# Reshaping a minibinder against a Rhizobiaceae DUF3168 protein

The surface covered by this binder ran from one helix of the target, along a loop studded with prolines and aromatic residues, to the start of a strand. The target was a DUF3168 domain-containing protein from Rhizobiaceae, possibly a single domain of it. The binder, 76 residues long, met it with its first two helices and nearby loops. All structures and outcomes described here were computed, and none was measured in an experiment.

Target sequence: MTLTPSLDLQDMIYRRLISDETITWPVFDRSPDNQPTSPVGYIEFGPEDIQEDDDECITGTNHQFQVDLYRNQDGMADLKQQMGLVKQSLHNYPGELTDNALHSIRYIRSTVVKEPDGINYHGVVQFEALVESDIS

Starting binder: SDEEQLEWMLDMIEALIEQVKKIKDPEEAADQLKAVMKFIEESDDKDDDDVKKLFKEVKKMYKEAKEEVRRERRRR

Predicted starting complex, target first:
Amino acid sequence: MTLTPSLDLQDMIYRRLISDETITWPVFDRSPDNQPTSPVGYIEFGPEDIQEDDDECITGTNHQFQVDLYRNQDGMADLKQQMGLVKQSLHNYPGELTDNALHSIRYIRSTVVKEPDGINYHGVVQFEALVESDIS
Amino acid sequence: SDEEQLEWMLDMIEALIEQVKKIKDPEEAADQLKAVMKFIEESDDKDDDDVKKLFKEVKKMYKEAKEEVRRERRRR
Repeated sequence: MTLTPSLDLQDMIYRRLISDETITWPVFDRSPDNQPTSPVGYIEFGPEDIQEDDDECITGTNHQFQVDLYRNQDGMADLKQQMGLVKQSLHNYPGELTDNALHSIRYIRSTVVKEPDGINYHGVVQFEALVESDIS
Repeated sequence: SDEEQLEWMLDMIEALIEQVKKIKDPEEAADQLKAVMKFIEESDDKDDDDVKKLFKEVKKMYKEAKEEVRRERRRR
């Protein structure tokens, strides 16, 4: 099966994060619903915004995506540390996709937001990836 | 509640186990399994009997992945 740019990119990011030894939190591709209070941290994929980017230098798609990190209020220092390590793991990472070509992947920004439950914290590390594909 | 927290923890561990079963590279699987073991060990639920059963499964999977890595290195 040929991977679409978005799926190909997510697969590469997943494999990078689980193999980077500085990333010690588990990475989910699908986490359970109903996030209760938890003293432990975990990582999952957040929303992605995709735009066609057919200019002189890059043909393909521009993917603005985020990596989500969750930790309850007792682990804020660990959360901030893992967010920094996720940034370092992916910023300018020279990864290879399976069915598409990764032109670049760059860190944009980090944010920490208290969840509506008042207990959990949501760390967001945002990136931009430029992907070239044969799919128009 | 403590029961809701335990149920969530069990669901999380099960999801991670299912994900690892799909990982083809044994070194990548071992790395993720190490993170899963840490996730369990740091939890408040690590002494629960059902969580202990899942931890044993994760540890067995980890040992099998590490053994496969050694077999692959020997073939090279």

A script chose the replacements, making each in the best design so far.

## Beside the target's helix

With D31N in place, the binder was predicted to outbind the starting design. Asp31, on the binder's second helix, had only grazed the target's Ile18 and Ser19. Asn31 did likewise and also brushed Glu21, while the binder's Ile23 gained contact with the target's Ile18, and its Asp44 with Pro39. Shedding a negative charge near the acidic Glu21 may have helped. D31N was carried forward.

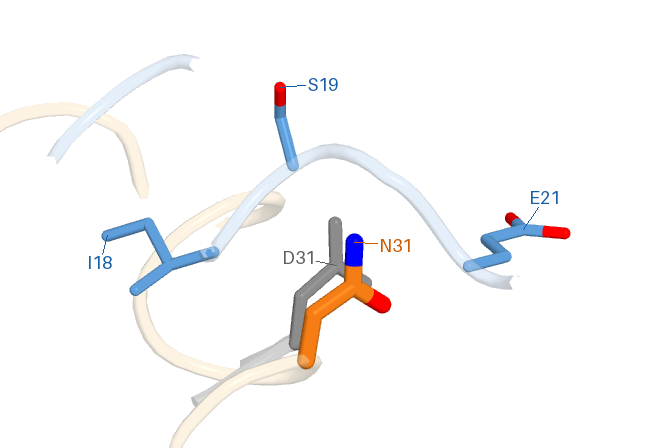
D31N near the target's Ile18, Ser19 and Glu21, with the old side chain in gray, the new one in orange and target residues in blue. In every panel, a dashed line is a polar contact in that particular model; the discussion ignores those that don't recur across predictions.

As for I23R, this mutant was predicted to bind more loosely than the best design so far. Ile23, in the loop between the binder's first two helices, had rested against the target's Tyr14 and Ile18. Arginine kept that packing but brought a positive charge close to the target's Arg15, a likely source of repulsion. The binder's Gln5 also lost a hydrogen bond to Thr37, and its Asp44 left Pro39.

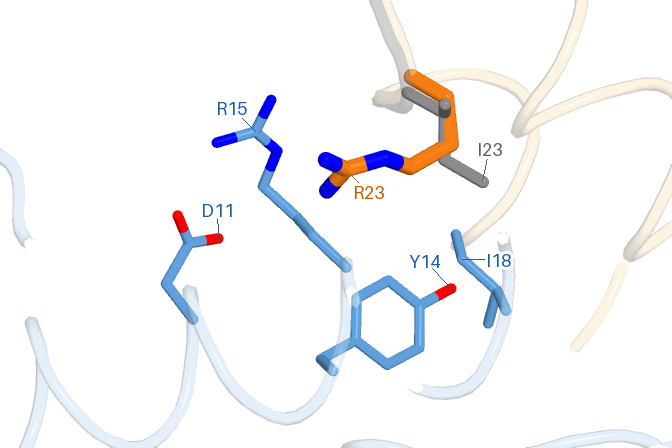
I23R with the target's Tyr14, Arg15 and Ile18.

## Along the target's long loop

The binder was next altered by M12L, and its predicted grip loosened. Met12, on the first helix, had lain against the target's Phe28, Pro32 and Tyr42, whereas leucine reached only Phe28. Both side chains are hydrophobic, so shape was the likelier problem: branched leucine may have fitted poorly where flexible methionine could adapt.

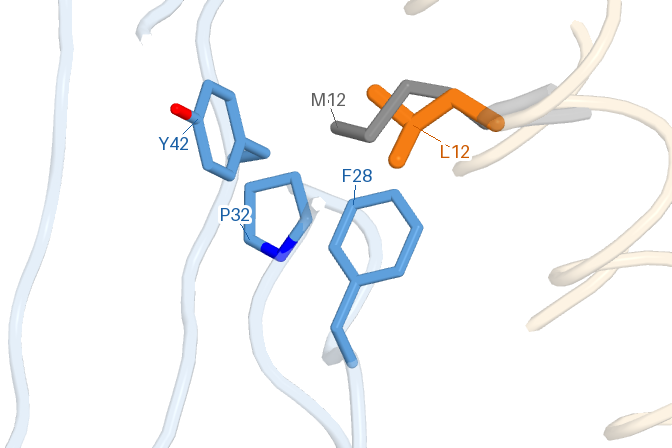
M12L with the target's Phe28, Pro32 and Tyr42.

Carrying A35G, the binder was predicted to fall far short of the best design so far. The methyl group of Ala35, on the second helix, had nestled against the target's Trp25 and Pro26. Glycine made only glancing contact with Thr24 and Pro26. The binder's Trp8 gained contact with Ser38, but its Gln5 lost a hydrogen bond to Thr37. Removing the side chain probably left a gap, and glycine's flexibility may also have weakened the helix.

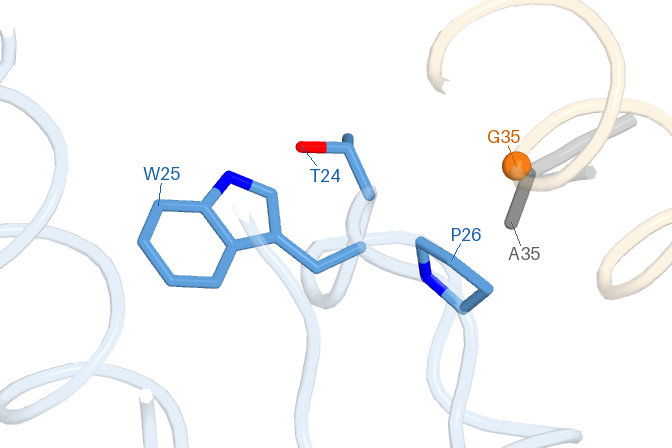
A35G with the target's Thr24, Trp25 and Pro26.

For M12A, the prediction was tighter binding. Alanine gave up methionine's contact with the target's Tyr42 but still touched Phe28 and Pro32. Its neighbors on the first helix made gains: Gln5 met the target's Ser38, Met9 met Val40, and Trp8 formed a hydrogen bond to the backbone of Asp33. A small side chain may have let the helix settle in a way that neither methionine nor leucine allowed. The D31N/M12A mutant became the best design so far.

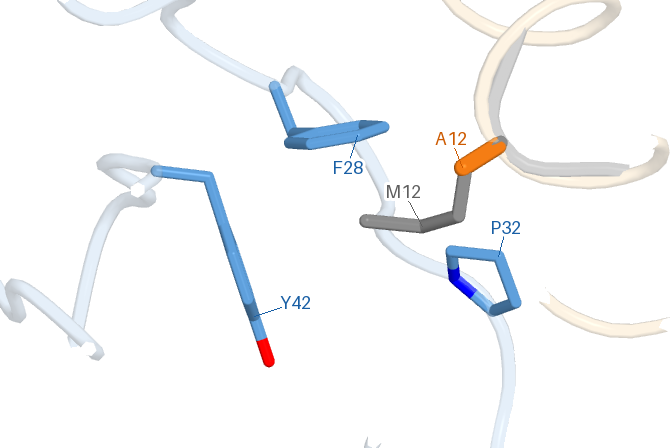
M12A with the target's Phe28, Pro32 and Tyr42.

## The polar rim

The replacement E42Q left the predicted grip about as it was. Glu42, late in the binder's second helix, had formed a salt bridge with the target's Arg71. Neutral glutamine instead lay against Pro39 and Val40 and hydrogen-bonded to the backbone of Gly41. The binder's Met9, Gln32 and Lys38 lost interactions elsewhere, so gains and losses may have cancelled. Like the other replacements that made little difference, it was not kept.

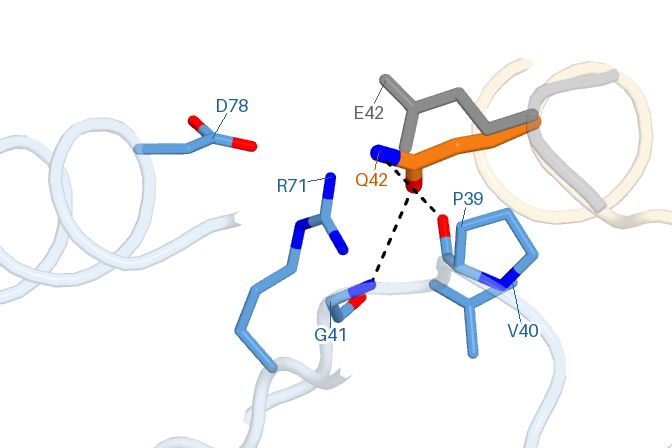
E42Q with the target's Pro39, Val40, Gly41 and Arg71.

With Q5E in place, the binder was expected to roughly match the best design so far. Gln5, early in the first helix, had touched the target's Pro36 and Ser38 and hydrogen-bonded to Thr37, including its backbone. Glutamate, nearly identical in shape, preserved all this and added a hydrogen bond to Ser38, while the binder's Asp44 lost touch with that serine. Either polar group seemed to suit this spot.

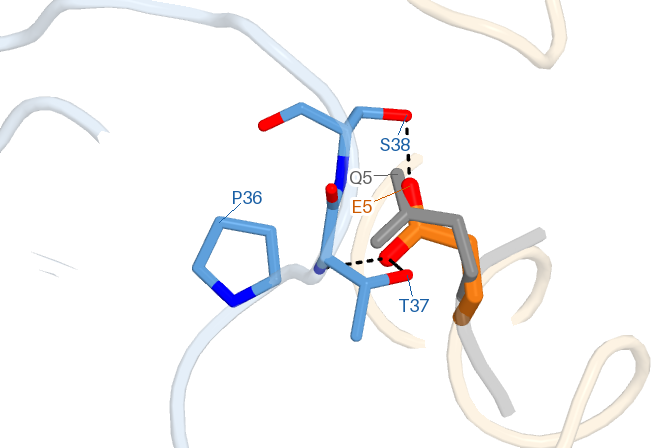
Q5E with the target's Pro36, Thr37 and Ser38.

In the case of K38S, predicted binding was essentially unchanged. Lys38, on the binder's second helix, had leaned on the target's Thr24 and hydrogen-bonded to it. The shorter serine made no lasting contact, and the binder's Gln32 slipped off Pro26. The lysine's bond was probably worth little, as is common where water can supply an alternative partner.

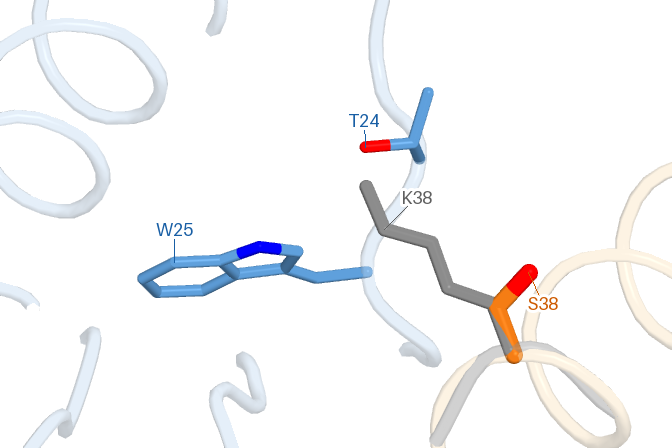
K38S with the target's Thr24 and Trp25.

## On and away from the binding face

The binder was altered by A12G, and its modelled grip stayed about the same. Glycine only skimmed the target's Phe28 and Pro32, which alanine had packed against. The binder's Trp8 gained packing with Phe28 and Asn34 but lost its bond to Asp33, while Gln5 and Met9 left the target's Pro36 and Val40. The tryptophan may have compensated for the missing methyl group, and the result fitted a preference for small residues at position 12.

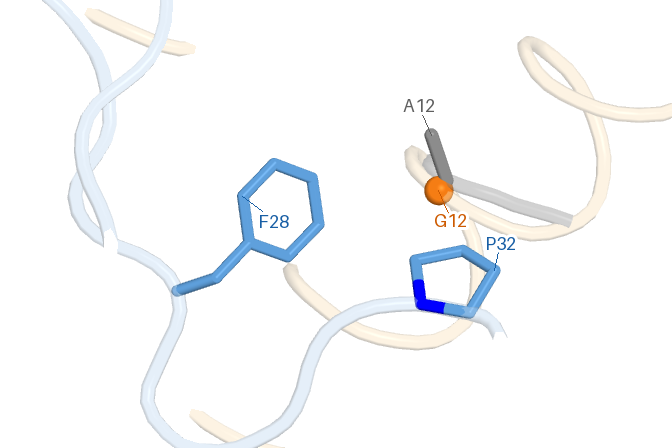
A12G with the target's Phe28 and Pro32.

With K56D, the binder was predicted to perform much like the best design so far. Position 56 lay on the binder's third helix, where neither lysine nor aspartate touched the target consistently. Its distance from the interface probably explained why even a charge reversal mattered so little.

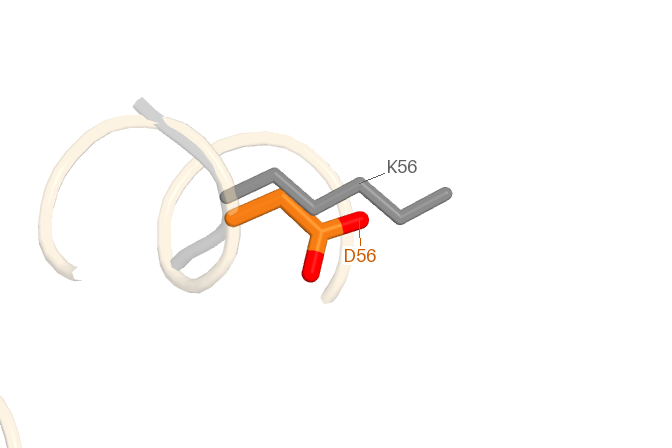
K56D, with no target residue close enough to be drawn.

Turning to L16I, the mutant was predicted to bind more weakly. On the first helix, leucine and isoleucine both lay against the target's Pro26 and Phe28. The binder's Glu28 and Asn31 gained interactions with the target's helix, while its Met9 and Lys38 lost their packing with Val40 and Thr24. These contacts did not clearly explain the decline. Isoleucine branches nearer the backbone, which may have suited the helix or the local fit less well.

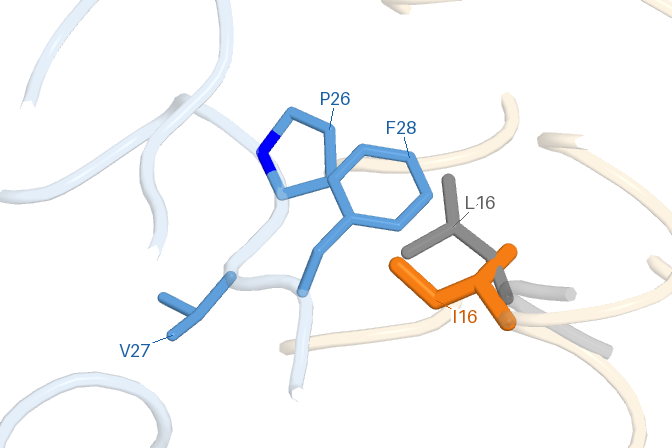
L16I with the target's Pro26, Val27 and Phe28.

The replacement E27Y made little difference to the computed grip. Glu27, early in the binder's second helix, had sat near the like-charged Glu21 of the target. Tyrosine removed that pairing, lay against Ser19 and Glu21, and hydrogen-bonded to the latter. The binder's Asn31 also gained a bond to the backbone of Ile18. The contacts looked more favorable and did not account for the lack of improvement.

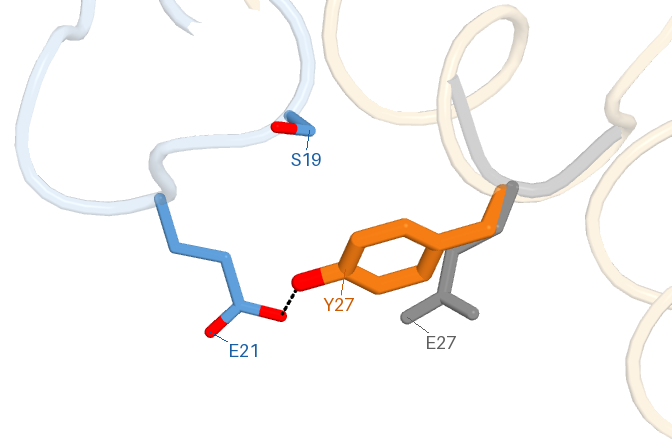
E27Y with the target's Ser19 and Glu21.

With D11P in place, the binder was predicted to stay about level with the best design so far. Asp11, on the binder's first helix, had rested on the target's Pro32, which proline scarcely reached. The binder's Gln5, Trp8 and Met9 rearranged their contacts much as they had with A12G, and its Ser1 gained a backbone hydrogen bond to Thr37. Proline usually disrupts helices, so this tolerance deserved caution.

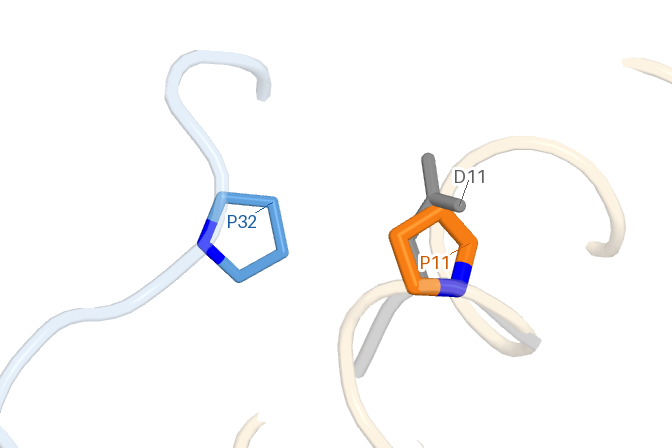
D11P with the target's Pro32.

## The binder's loop and second helix

For I23D, the model predicted looser binding. Aspartate formed a salt bridge with the target's Arg15 but abandoned isoleucine's packing against Tyr14 and Ile18. The binder's Glu28 gained contact with Ser19, while its Gln32 left Pro26. Since both charges had now fared worse at this loop position, hydrophobic cover for the patch seemed more valuable than charge pairing.

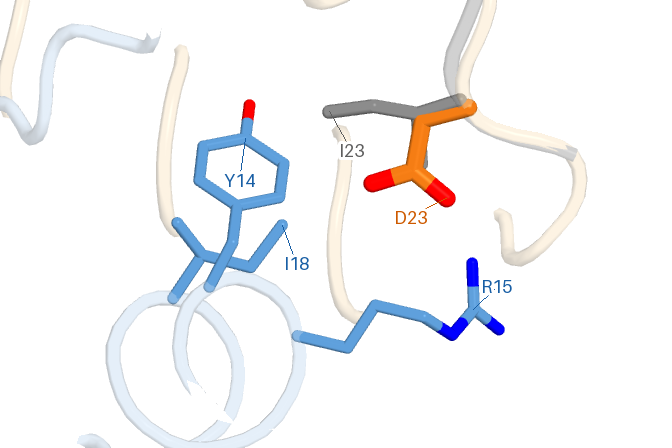
I23D with the target's Tyr14, Arg15 and Ile18.

The binder was altered by F39K, and its predicted grip became far weaker. Phe39, on the second helix, had sat against the target's Pro26, Val40 and Tyr42. The mutant could not be placed reliably on the target, so the lysine's contacts were unknown. Trading an aromatic ring for a charge on this nonpolar patch plausibly removed an anchor of the interface.

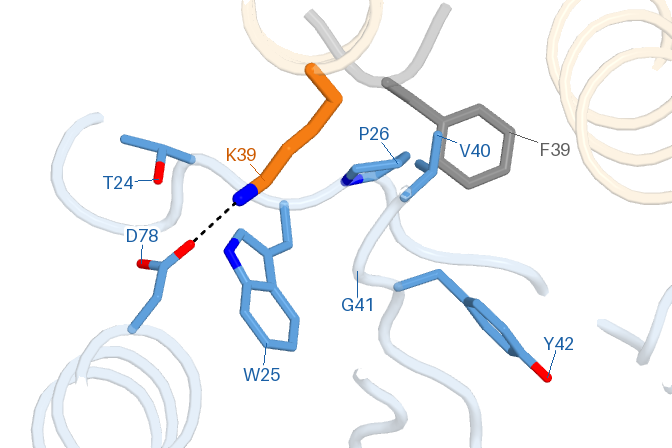
F39K with the target's Pro26, Val40, Gly41 and Tyr42.

With A35K in place, the binder was predicted to bind about as well as the best design so far. Lysine kept alanine's contacts with the target's Trp25 and Pro26 and extended along the target's Ile18, Ile23 and Thr24. It also hydrogen-bonded to the target's backbone at Leu17, Ile18, Asp20 and Ile23. The cost of stripping water from its charge may have offset those bonds. Unlike glycine, both alanine and lysine supplied a side chain to cover Trp25 and Pro26.

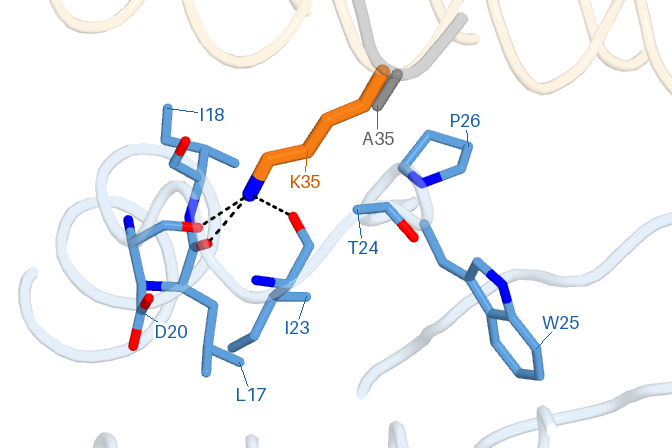
A35K with the target's Leu17, Ile18, Asp20, Ile23, Thr24, Trp25 and Pro26.

## The interface as a whole

The best design overall was D31N/M12A. It was predicted to bind far better than the starting design, and its interface was modelled with confidence.

Final binder: SDEEQLEWMLDAIEALIEQVKKIKDPEEAANQLKAVMKFIEESDDKDDDDVKKLFKEVKKMYKEAKEEVRRERRRR

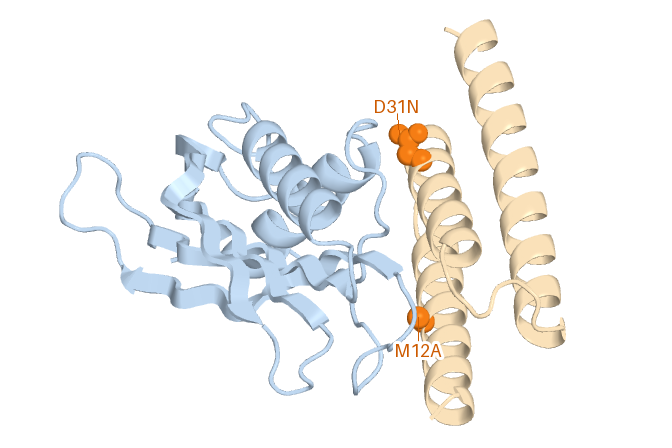
The whole final complex, with the target in pale blue, the binder in pale orange and the side chains changed by D31N/M12A as orange spheres.

The predictions favored close nonpolar packing around the target's Pro26 and Phe28. On the binder, that meant phenylalanine at 39, leucine at 16, a small residue at 12, and a side chain at 35, where alanine sufficed. Beside the target's helix, they favored hydrophobic isoleucine at binder position 23 and neutral asparagine at 31. The binder's Trp8, Gln19, Glu28 and Gln32 also contributed packing and polar bonds, though none was tested by replacement.

Binder positions 5, 11, 27, 38, 42 and 56 tolerated the changes tried, and new hydrogen bonds alone did not ensure a predicted gain. The choices to avoid, according to the predictions, were leucine or methionine at 12, isoleucine at 16, a charge at 23 and, above all, glycine at 35 or lysine at 39.